The binder, a single-domain antibody (nanobody), covers a mostly helical face of the regulatory protein RecX from Micrococcales, where small alanine-rich patches and greasy side chains lie among several arginines. RecX proteins are known as modulators of the recombinase RecA. The sequence used here may be one domain of the protein.

The target chain reads: MTEGTDDRLAPVTYLFGAASGPDERAVRASVPRSSVEAAGAARTDARASDSGVPVGAAAADVAPEWNDAWGSDVEIAVADLDVERISMKALGRRPLSRRELERVLRDQGVDDDAIVRESERLVRVGLLDDEALAQTLVGTLQERKGLGRSAIAAELARRMLAPSAIEYALELIDTGDELARAREVGRKRAAQLSSLDRDTAVRRLSGYLARRGYSGSTVRSVVDQLLPARGAGTAVRFR

The starting binder reads: EVQLVESGGGLVQAGGSLRLSCVASGITLENYVLAWYRQPPGNERDWVATIYDGLEIYADSVKGRFTVSRDNAKNTLYLQMNSLEPEDTATYYCWDADSDIWGQGTLVTVSS

Predicted structure:
Amino acid sequence: MTEGTDDRLAPVTYLFGAASGPDERAVRASVPRSSVEAAGAARTDARASDSGVPVGAAAADVAPEWNDAWGSDVEIAVADLDVERISMKALGRRPLSRRELERVLRDQGVDDDAIVRESERLVRVGLLDDEALAQTLVGTLQERKGLGRSAIAAELARRMLAPSAIEYALELIDTGDELARAREVGRKRAAQLSSLDRDTAVRRLSGYLARRGYSGSTVRSVVDQLLPARGAGTAVRFR
Amino acid sequence: EVQLVESGGGLVQAGGSLRLSCVASGITLENYVLAWYRQPPGNERDWVATIYDGLEIYADSVKGRFTVSRDNAKNTLYLQMNSLEPEDTATYYCWDADSDIWGQGTLVTVSS
Repeated sequence: MTEGTDDRLAPVTYLFGAASGPDERAVRASVPRSSVEAAGAARTDARASDSGVPVGAAAADVAPEWNDAWGSDVEIAVADLDVERISMKALGRRPLSRRELERVLRDQGVDDDAIVRESERLVRVGLLDDEALAQTLVGTLQERKGLGRSAIAAELARRMLAPSAIEYALELIDTGDELARAREVGRKRAAQLSSLDRDTAVRRLSGYLARRGYSGSTVRSVVDQLLPARGAGTAVRFR
Repeated sequence: EVQLVESGGGLVQAGGSLRLSCVASGITLENYVLAWYRQPPGNERDWVATIYDGLEIYADSVKGRFTVSRDNAKNTLYLQMNSLEPEDTATYYCWDADSDIWGQGTLVTVSS
């Protein structure tokens, strides 16, 4: 915790900023891989010509400008390797949803076809798994941040997890555990409201718990327990 | 470039209703994760509602009173706010998760 108020439930764009911090300078620099026209052209050209490959005839139609008629397939393969490095770096920092990974790639200037190829590959090999990530996040948000169902749902949606993965993960939340968490969080807050009239304290405590994502029924239950009505509707205390 | 522009804010009495609009340009709203946030005066920005495909999620403080929706033909996200309370006074922002773009906000003031 860096500051006294470490209650930023709002997702830290800064964490994604590192992954989604496209560098315009880098983008421009990476486009022209030095059209060497490129590079070892002298020897490579000679070898490509002599390796029994149909030289140039087929490659001319797809040739990028960097010195070889068949360089288009090579540049695609090199670009895919660059895409894999980007995705592996991003996933090495933290687990991502499929759409988060696609945004990282898009921010780096990767074209749509390459984005689809890479995200599909990562799903196939299990490095992108929205259902697993959603379930892990539910546990983390409950245990480390004491959040209720709706705040958890909002965070899962902010992470752009698939709606079916969100719905399934939320179904796993135990209502009894959620109520116990709401009561603990509410108890600490209620102590701070003891100088207020009851109606004001009820509004403040209810708002506080609602902002943490607890359901209306949970909020009402906790508020009634922590701030019980006195004389509401009739009862006069004579003792 | 992606741009979100909110409108429809204003002054309203408690118990009243308002409908906010967020018009998008540079993106198609279909299948996007879109949300409304609000920033009460002097406070942090609070989440209000999210729409994602067929999924609608609401903060409990607004559930039953607010409805998020979108009109793909107009490329517009809406927030219908009913039974407004003074605590709903805030600047309301729309947000697109895919682009991480925010609108500039529209002020809603609810008088008692």

Residues are numbered sequentially along each chain as shown, not by an antibody numbering scheme. Poses and outcomes alike are computed: each variant comes with a predicted change in binding, and none has been measured. In the text, the template is the best design so far, and a variant replaces it only when predicted to bind better.

In the starting pose, binder Tyr52 is the most versatile contact, hydrogen-bonding to target Arg99 and resting against Arg99 and Met160. Around it, binder Val33 meets target Ala157, Leu55 meets Pro163 and Ile166, Ile57 meets Ala153, and Trp95 lies against Arg158. Framework residues complete the footprint: Trp47 against target Ser150 and Ala154, Asp46 against Arg211, and Asp60 at Ser215 and the backbone of Gly216.

The first variant combines the substitutions Tyr58→Phe and Asp100→Ala. Its predicted grip on the target is looser than before, and the template stays. In the template, binder Tyr58 only grazes target Ser150, and Asp100 has an equally slight contact with Thr13. The variant's own pose is too uncertain to read new contacts from. Both substitutions remove a polar group, which may matter at the rim of the interface, but the pair does not show which one costs more.

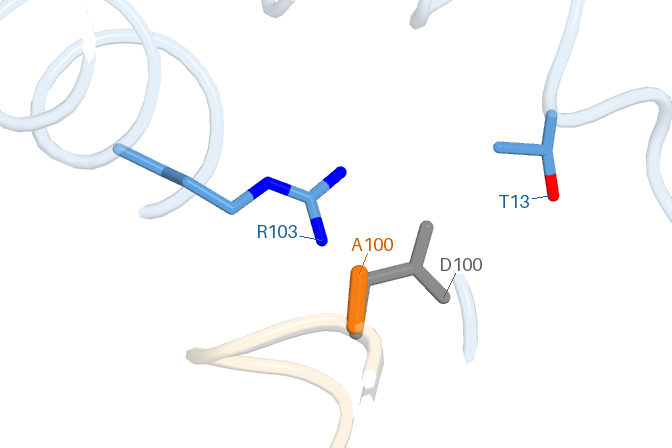
Binder Asp100→Ala near target Thr13 and Arg103, with the old side chain gray, the new one orange and the target residues blue. In every panel, a dashed line is a polar contact in that particular model; a bond that most other predictions lack is treated as absent in the text.

The next variant carries Ile57→Lys and Trp95→Phe. By the computed ranking, the pair appears to compromise binding severely, and the template is kept. Ile57 sits in CDR2 against target Ala153, while Trp95, in CDR3, covers Arg158. No reliable pose emerges for the replacements. A likely reason is that lysine brings a charge to a spot where isoleucine met only a small nonpolar side chain, though the smaller ring at 95 may contribute as well.

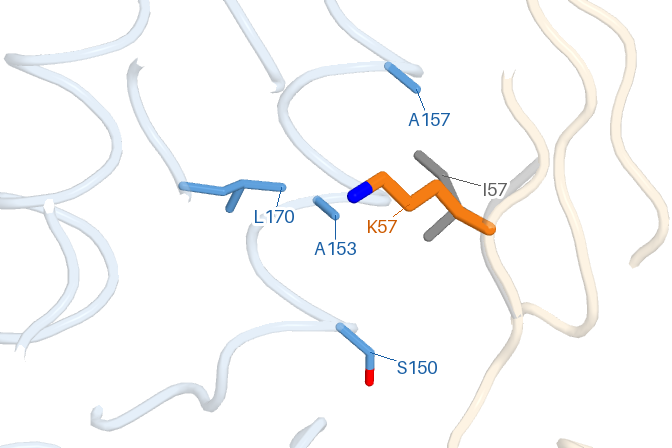
Binder Ile57→Lys laid onto the earlier pose, beside target Ser150, Ala153, Ala157 and Leu170.

Val33→Phe, in CDR1, is evaluated alone. This binder is predicted to bind more weakly than the template, which remains in place. Val33 rests against target Ala157 on the helical face. The modelled position of the phenylalanine is not dependable, but its ring is much larger than valine's side chain, and the space beside Ala157 may be too tight for it.

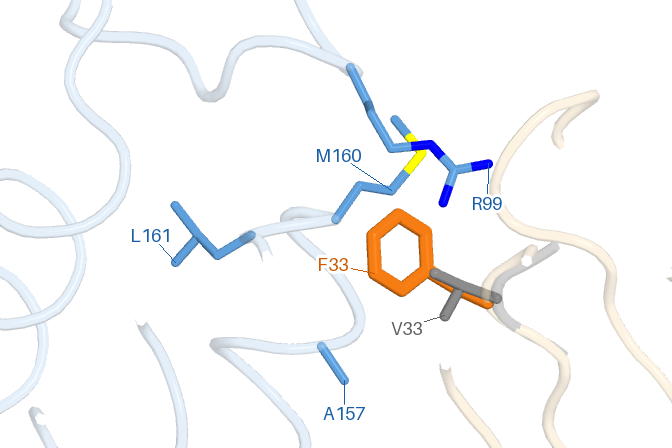
Binder Val33→Phe laid onto the earlier pose, near target Arg99, Ala157, Met160 and Leu161.

At the same position, Val33→Asp probably impairs binding, and by a wide margin in the prediction; the template is unchanged. The starting contact is again valine against target Ala157, and again the variant's pose cannot be trusted in detail. Aspartate is close to valine in size, so the more plausible problem is its charge, which a nonpolar alanine cannot satisfy.

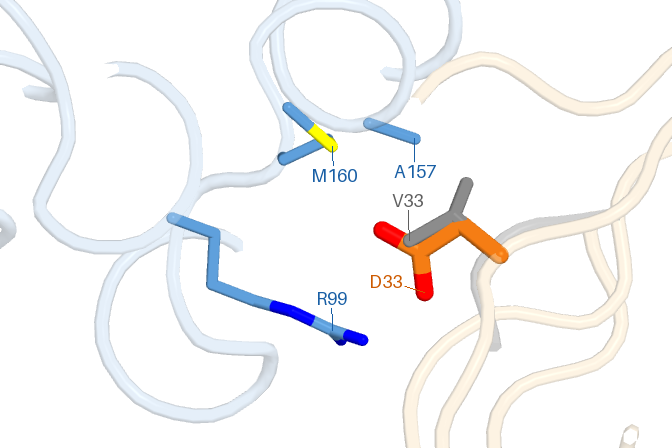
Binder Val33→Asp laid onto the earlier pose, near target Arg99, Ala157 and Met160.

Tyr52→Leu together with Asp100→Asn: a much worse binder, by prediction, and the template holds. Tyr52 is the CDR2 residue that hydrogen-bonds to target Arg99 and also touches Met160; Asp100 makes only its slight contact with Thr13. The variant's contacts are not resolved with confidence. Leucine has neither the hydroxyl nor the aromatic ring of tyrosine, which may explain much of the loss, although the two substitutions are not separated here.

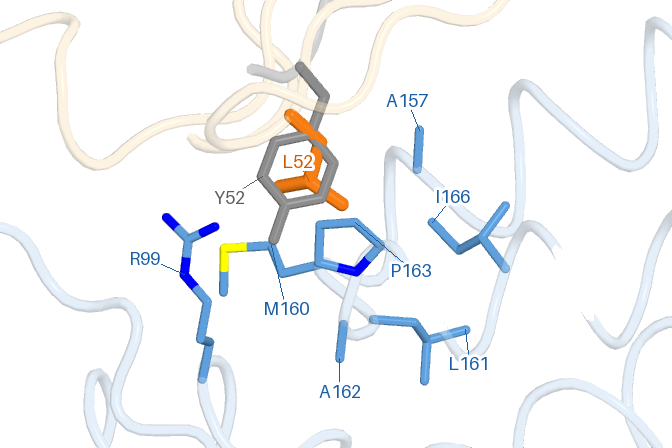
Binder Tyr52→Leu among target Arg99, Ala157, Met160, Leu161, Ala162, Pro163 and Ile166.

Given Thr50→Lys and Leu55→Gln, both in CDR2, the variant is expected to fall far short of the template, which is retained. Thr50 lies at the edge of contact with target Ala157, whereas Leu55 is in firm contact with Pro163 and Ile166. No trustworthy pose shows where the new side chains go. Both replacements add polarity or charge beside nonpolar target residues, a probable mismatch, but the share owed to each is unknown.

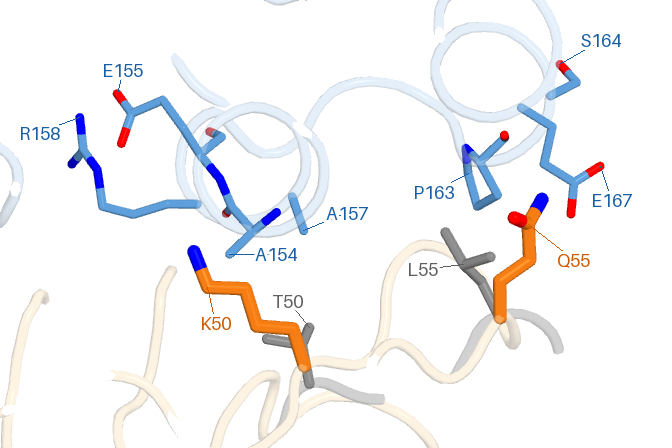
Binder Thr50→Lys and Leu55→Gln laid onto the earlier pose, near target Ala154, Glu155, Ala157, Arg158, Pro163, Ser164 and Glu167.

The Asp98→Glu variant's grip on the target is predicted to be tighter than before, and it becomes the template. In CDR3, Asp98 had only marginal contact with target Arg103 and Met160. Glu98 lies firmly against Arg103, and its backbone also hydrogen-bonds to that residue. The pose shifts, and binder Tyr52 gains a hydrogen bond to the backbone of target Leu161 and a contact with Ile166. The acid is kept but lengthened by one carbon, which may let it reach the arginine better.

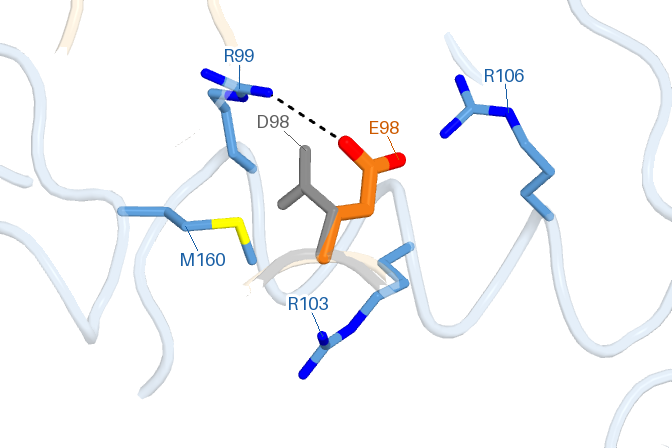
Binder Asp98→Glu, with the old binder laid onto the new pose, near target Arg99, Arg103, Arg106 and Met160.

From this template, Asp53→Leu is combined with Asp100→Asn. By the computed ranking, the pair appears to boost binding, and it is carried forward. Asp53, in CDR2, already touched target Pro163; Leu53 touches both Pro163 and Arg99. Asp100 had only faint contact with target Ala29, Ser30 and Val31, while the side chain of Asn100 hydrogen-bonds to the backbone of Ala19. The pose moves as well. A nonpolar side chain suits proline better than a charged one, a reasonable inference for position 53, but the gain belongs to the pair.

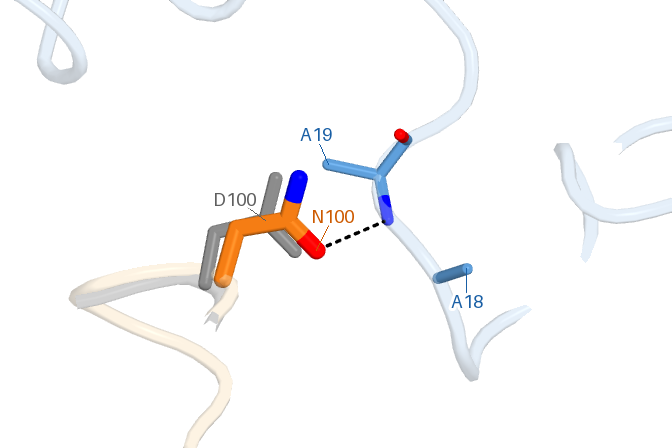
Binder Asp100→Asn, with the old binder laid onto the new pose, near target Ala18 and Ala19.

Ala59→Lys and Ser99→Gly are evaluated together. This binder is predicted to bind more strongly than the template and replaces it. Ala59, at the end of CDR2, had no lasting contact with the target; Lys59 lies along target Ala210. Ser99, in CDR3, only brushed target Arg33, and Gly99 touches nothing steadily. The pose shifts again. The longer reach of lysine may help, but the contacts cannot divide the gain between the two substitutions.

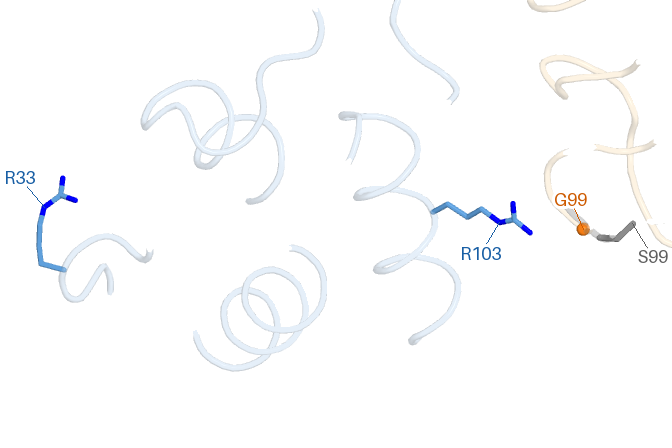
Binder Ser99→Gly near target Arg33 and Arg103.

Tyr52→Phe with Trp95→Arg probably impairs binding, with a large predicted loss, so the template stays. Tyr52 now hydrogen-bonds to target Arg99 and to the backbone of Met160 and Leu161. Phe52 still rests on Arg99, Ala157 and Met160 but loses all those hydrogen bonds and the contact with Ile166. Trp95 had covered target Thr13 and Arg158; Arg95 merely grazes Tyr14. The pose moves, and the backbone hydrogen bond from binder Asn31 to Arg99 disappears. Phenylalanine keeps the ring but lacks the hydroxyl, a likely part of the damage, with the change at 95 as a possible partner.

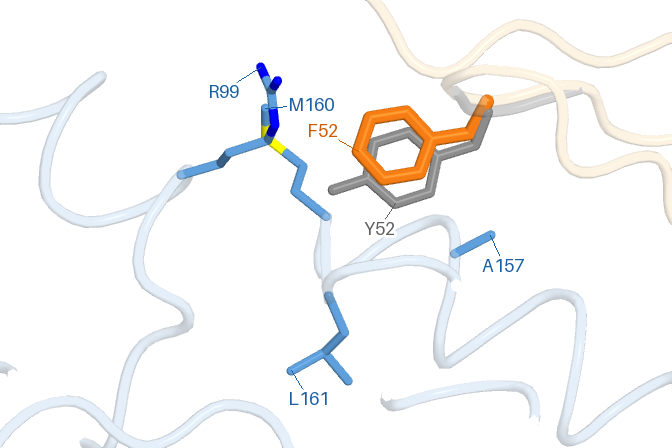
Binder Tyr52→Phe, with the old binder laid onto the new pose, near target Arg99, Ala157, Met160 and Leu161.

Leu53→Asp: a worse binder, by prediction, and the template is unchanged. This single substitution restores the starting residue at position 53 while leaving the rest of the template alone. Asp53 still touches target Pro163, as Leu53 did, but the pose shifts and binder Tyr52 loses both its hydrogen bond to Arg99 and its contact with that side chain. The charged group may simply be less at ease beside proline.

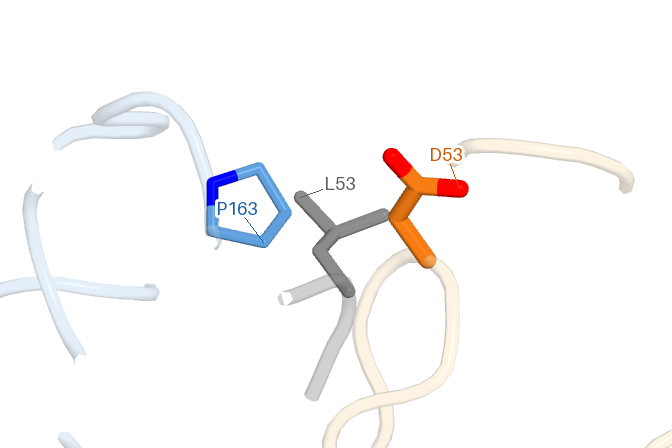
Binder Leu53→Asp beside target Pro163.

Given Glu98→Leu, the variant is expected to fall far short of the template, which is kept. Glu98 lies against target Arg103 and Met160, with a backbone hydrogen bond to Arg103. Leu98 still touches Arg103 but loses the hydrogen bond and the contact with Met160, and the pose shifts. Leucine has no negative charge to offer the positive arginine, a plausible reason for the size of the drop.

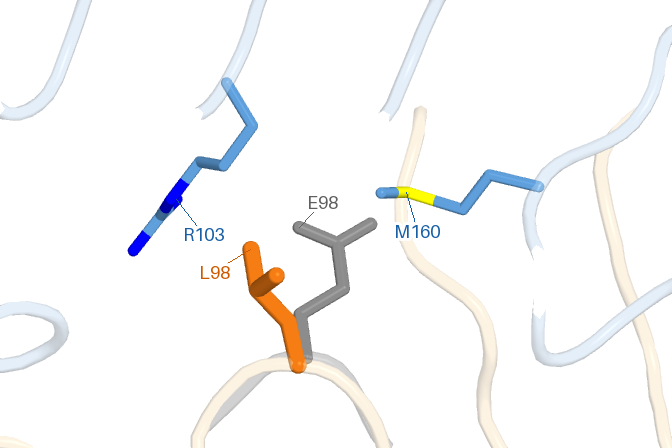
Binder Glu98→Leu, with the old binder laid onto the new pose, near target Arg103 and Met160.

The Tyr32→Asp variant's grip on the target is predicted to be tighter than before, and it becomes the template. Position 32 is in CDR1, yet neither the tyrosine nor the aspartate has a steady contact with the target. The pose shifts, but the contacts do not explain the gain.

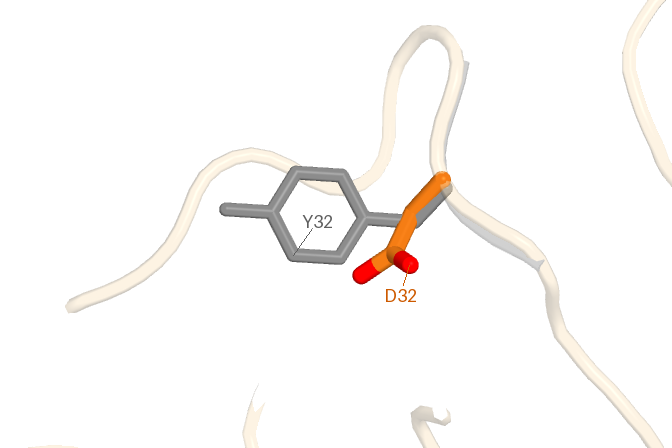
Binder Tyr32→Asp, where no target residue is close enough to be drawn.

Asn31→Glu is paired with Asn100→Trp. By the computed ranking, the two appear to compromise binding badly, and the template stays. Glu31 keeps the backbone hydrogen bond to target Arg99 and adds a salt bridge to it. Trp100 rests on target Arg25, where Asn100 had only light contact with Ala18 and Arg25. On paper both positions gain contacts, so the contacts do not account for the loss; the shifted pose may carry costs they do not show.

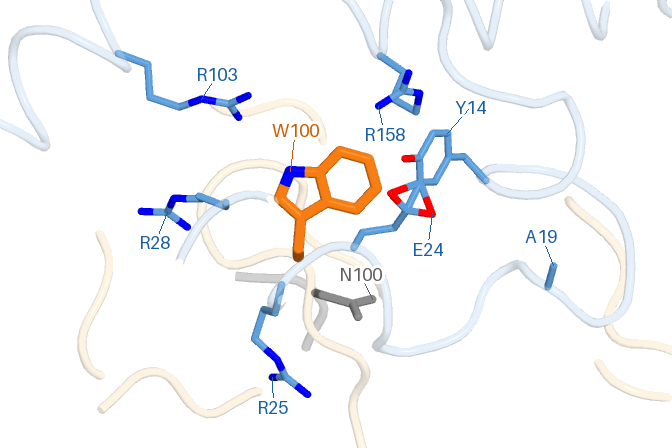
Binder Asn100→Trp near target Tyr14, Ala19, Glu24, Arg25, Arg28, Arg103 and Arg158.

Glu98→Asp and Asn100→Asp, both in CDR3, are evaluated together. This binder is predicted to bind more weakly than the template, which is retained. Asp98 forms a salt bridge with target Arg103 and touches Met160, whereas Glu98 only lay against Arg103. Asp100 loses the light contacts that Asn100 had with Ala18 and Arg25. That loss may outweigh the new salt bridge, but the pair leaves the question open.

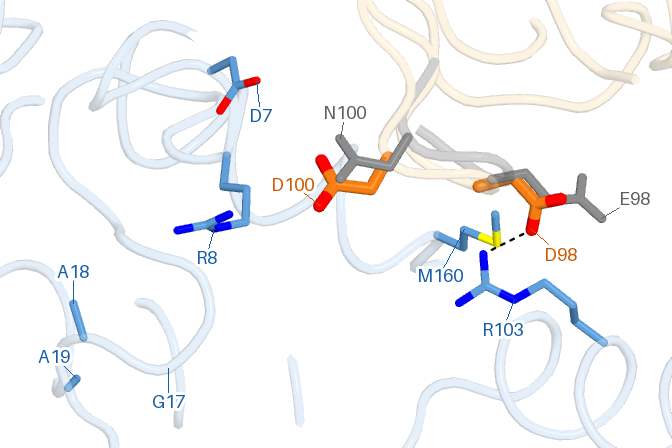
Binder Glu98→Asp and Asn100→Asp near target Asp7, Arg8, Gly17, Ala18, Ala19, Arg103 and Met160.

The overall best design is therefore the one that gained Tyr32→Asp. It also carries Asp53→Leu, Ala59→Lys, Asp98→Glu, Ser99→Gly and Asn in place of Asp100, and it is predicted to bind far better than the starting binder.

The final binder reads: EVQLVESGGGLVQAGGSLRLSCVASGITLENDVLAWYRQPPGNERDWVATIYLGLEIYKDSVKGRFTVSRDNAKNTLYLQMNSLEPEDTATYYCWDAEGNIWGQGTLVTVSS

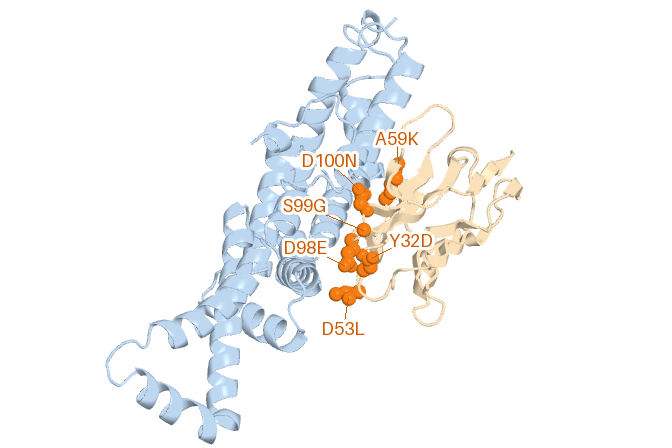
The whole final complex, with the target pale blue, the binder pale orange and the side chains that differ from the start shown as orange spheres.

For this face of RecX, the predictions favor a compact, nonpolar CDR1 and CDR2 surface around a tyrosine. Position 33 wants valine against target Ala157, since both a bulky ring and a charge fare worse there on their own. Position 52 appears to want tyrosine, for its ring and its hydroxyl, near Arg99 and Met160; both replacements do badly, though each came with a second substitution. Leucine at 55 and isoleucine at 57 fit the nonpolar patches at Pro163, Ile166 and Ala153, and polar or charged replacements look unwise, with the same caveat. At 53, leucine is favored over aspartate, and the single reversal supports this.

In CDR3, position 98 wants glutamate facing Arg103: lengthening aspartate helps, and leucine costs a great deal. Tryptophan at 95 is the safer choice against Arg158, but its replacements were tested only in pairs. Asparagine is the best-supported residue at 100, again without a test of its own. Lysine at 59 and glycine at 99 are favored only as a pair, and aspartate at 32 is favored for reasons the contacts do not reveal. Framework contacts from Tyr37, Asp46, Trp47 and Asp60 are present in the final pose but untested, so keeping them is merely prudent. Finally, an added contact or salt bridge should not be taken as proof of a better design, because variants that gained them could still be predicted to bind worse.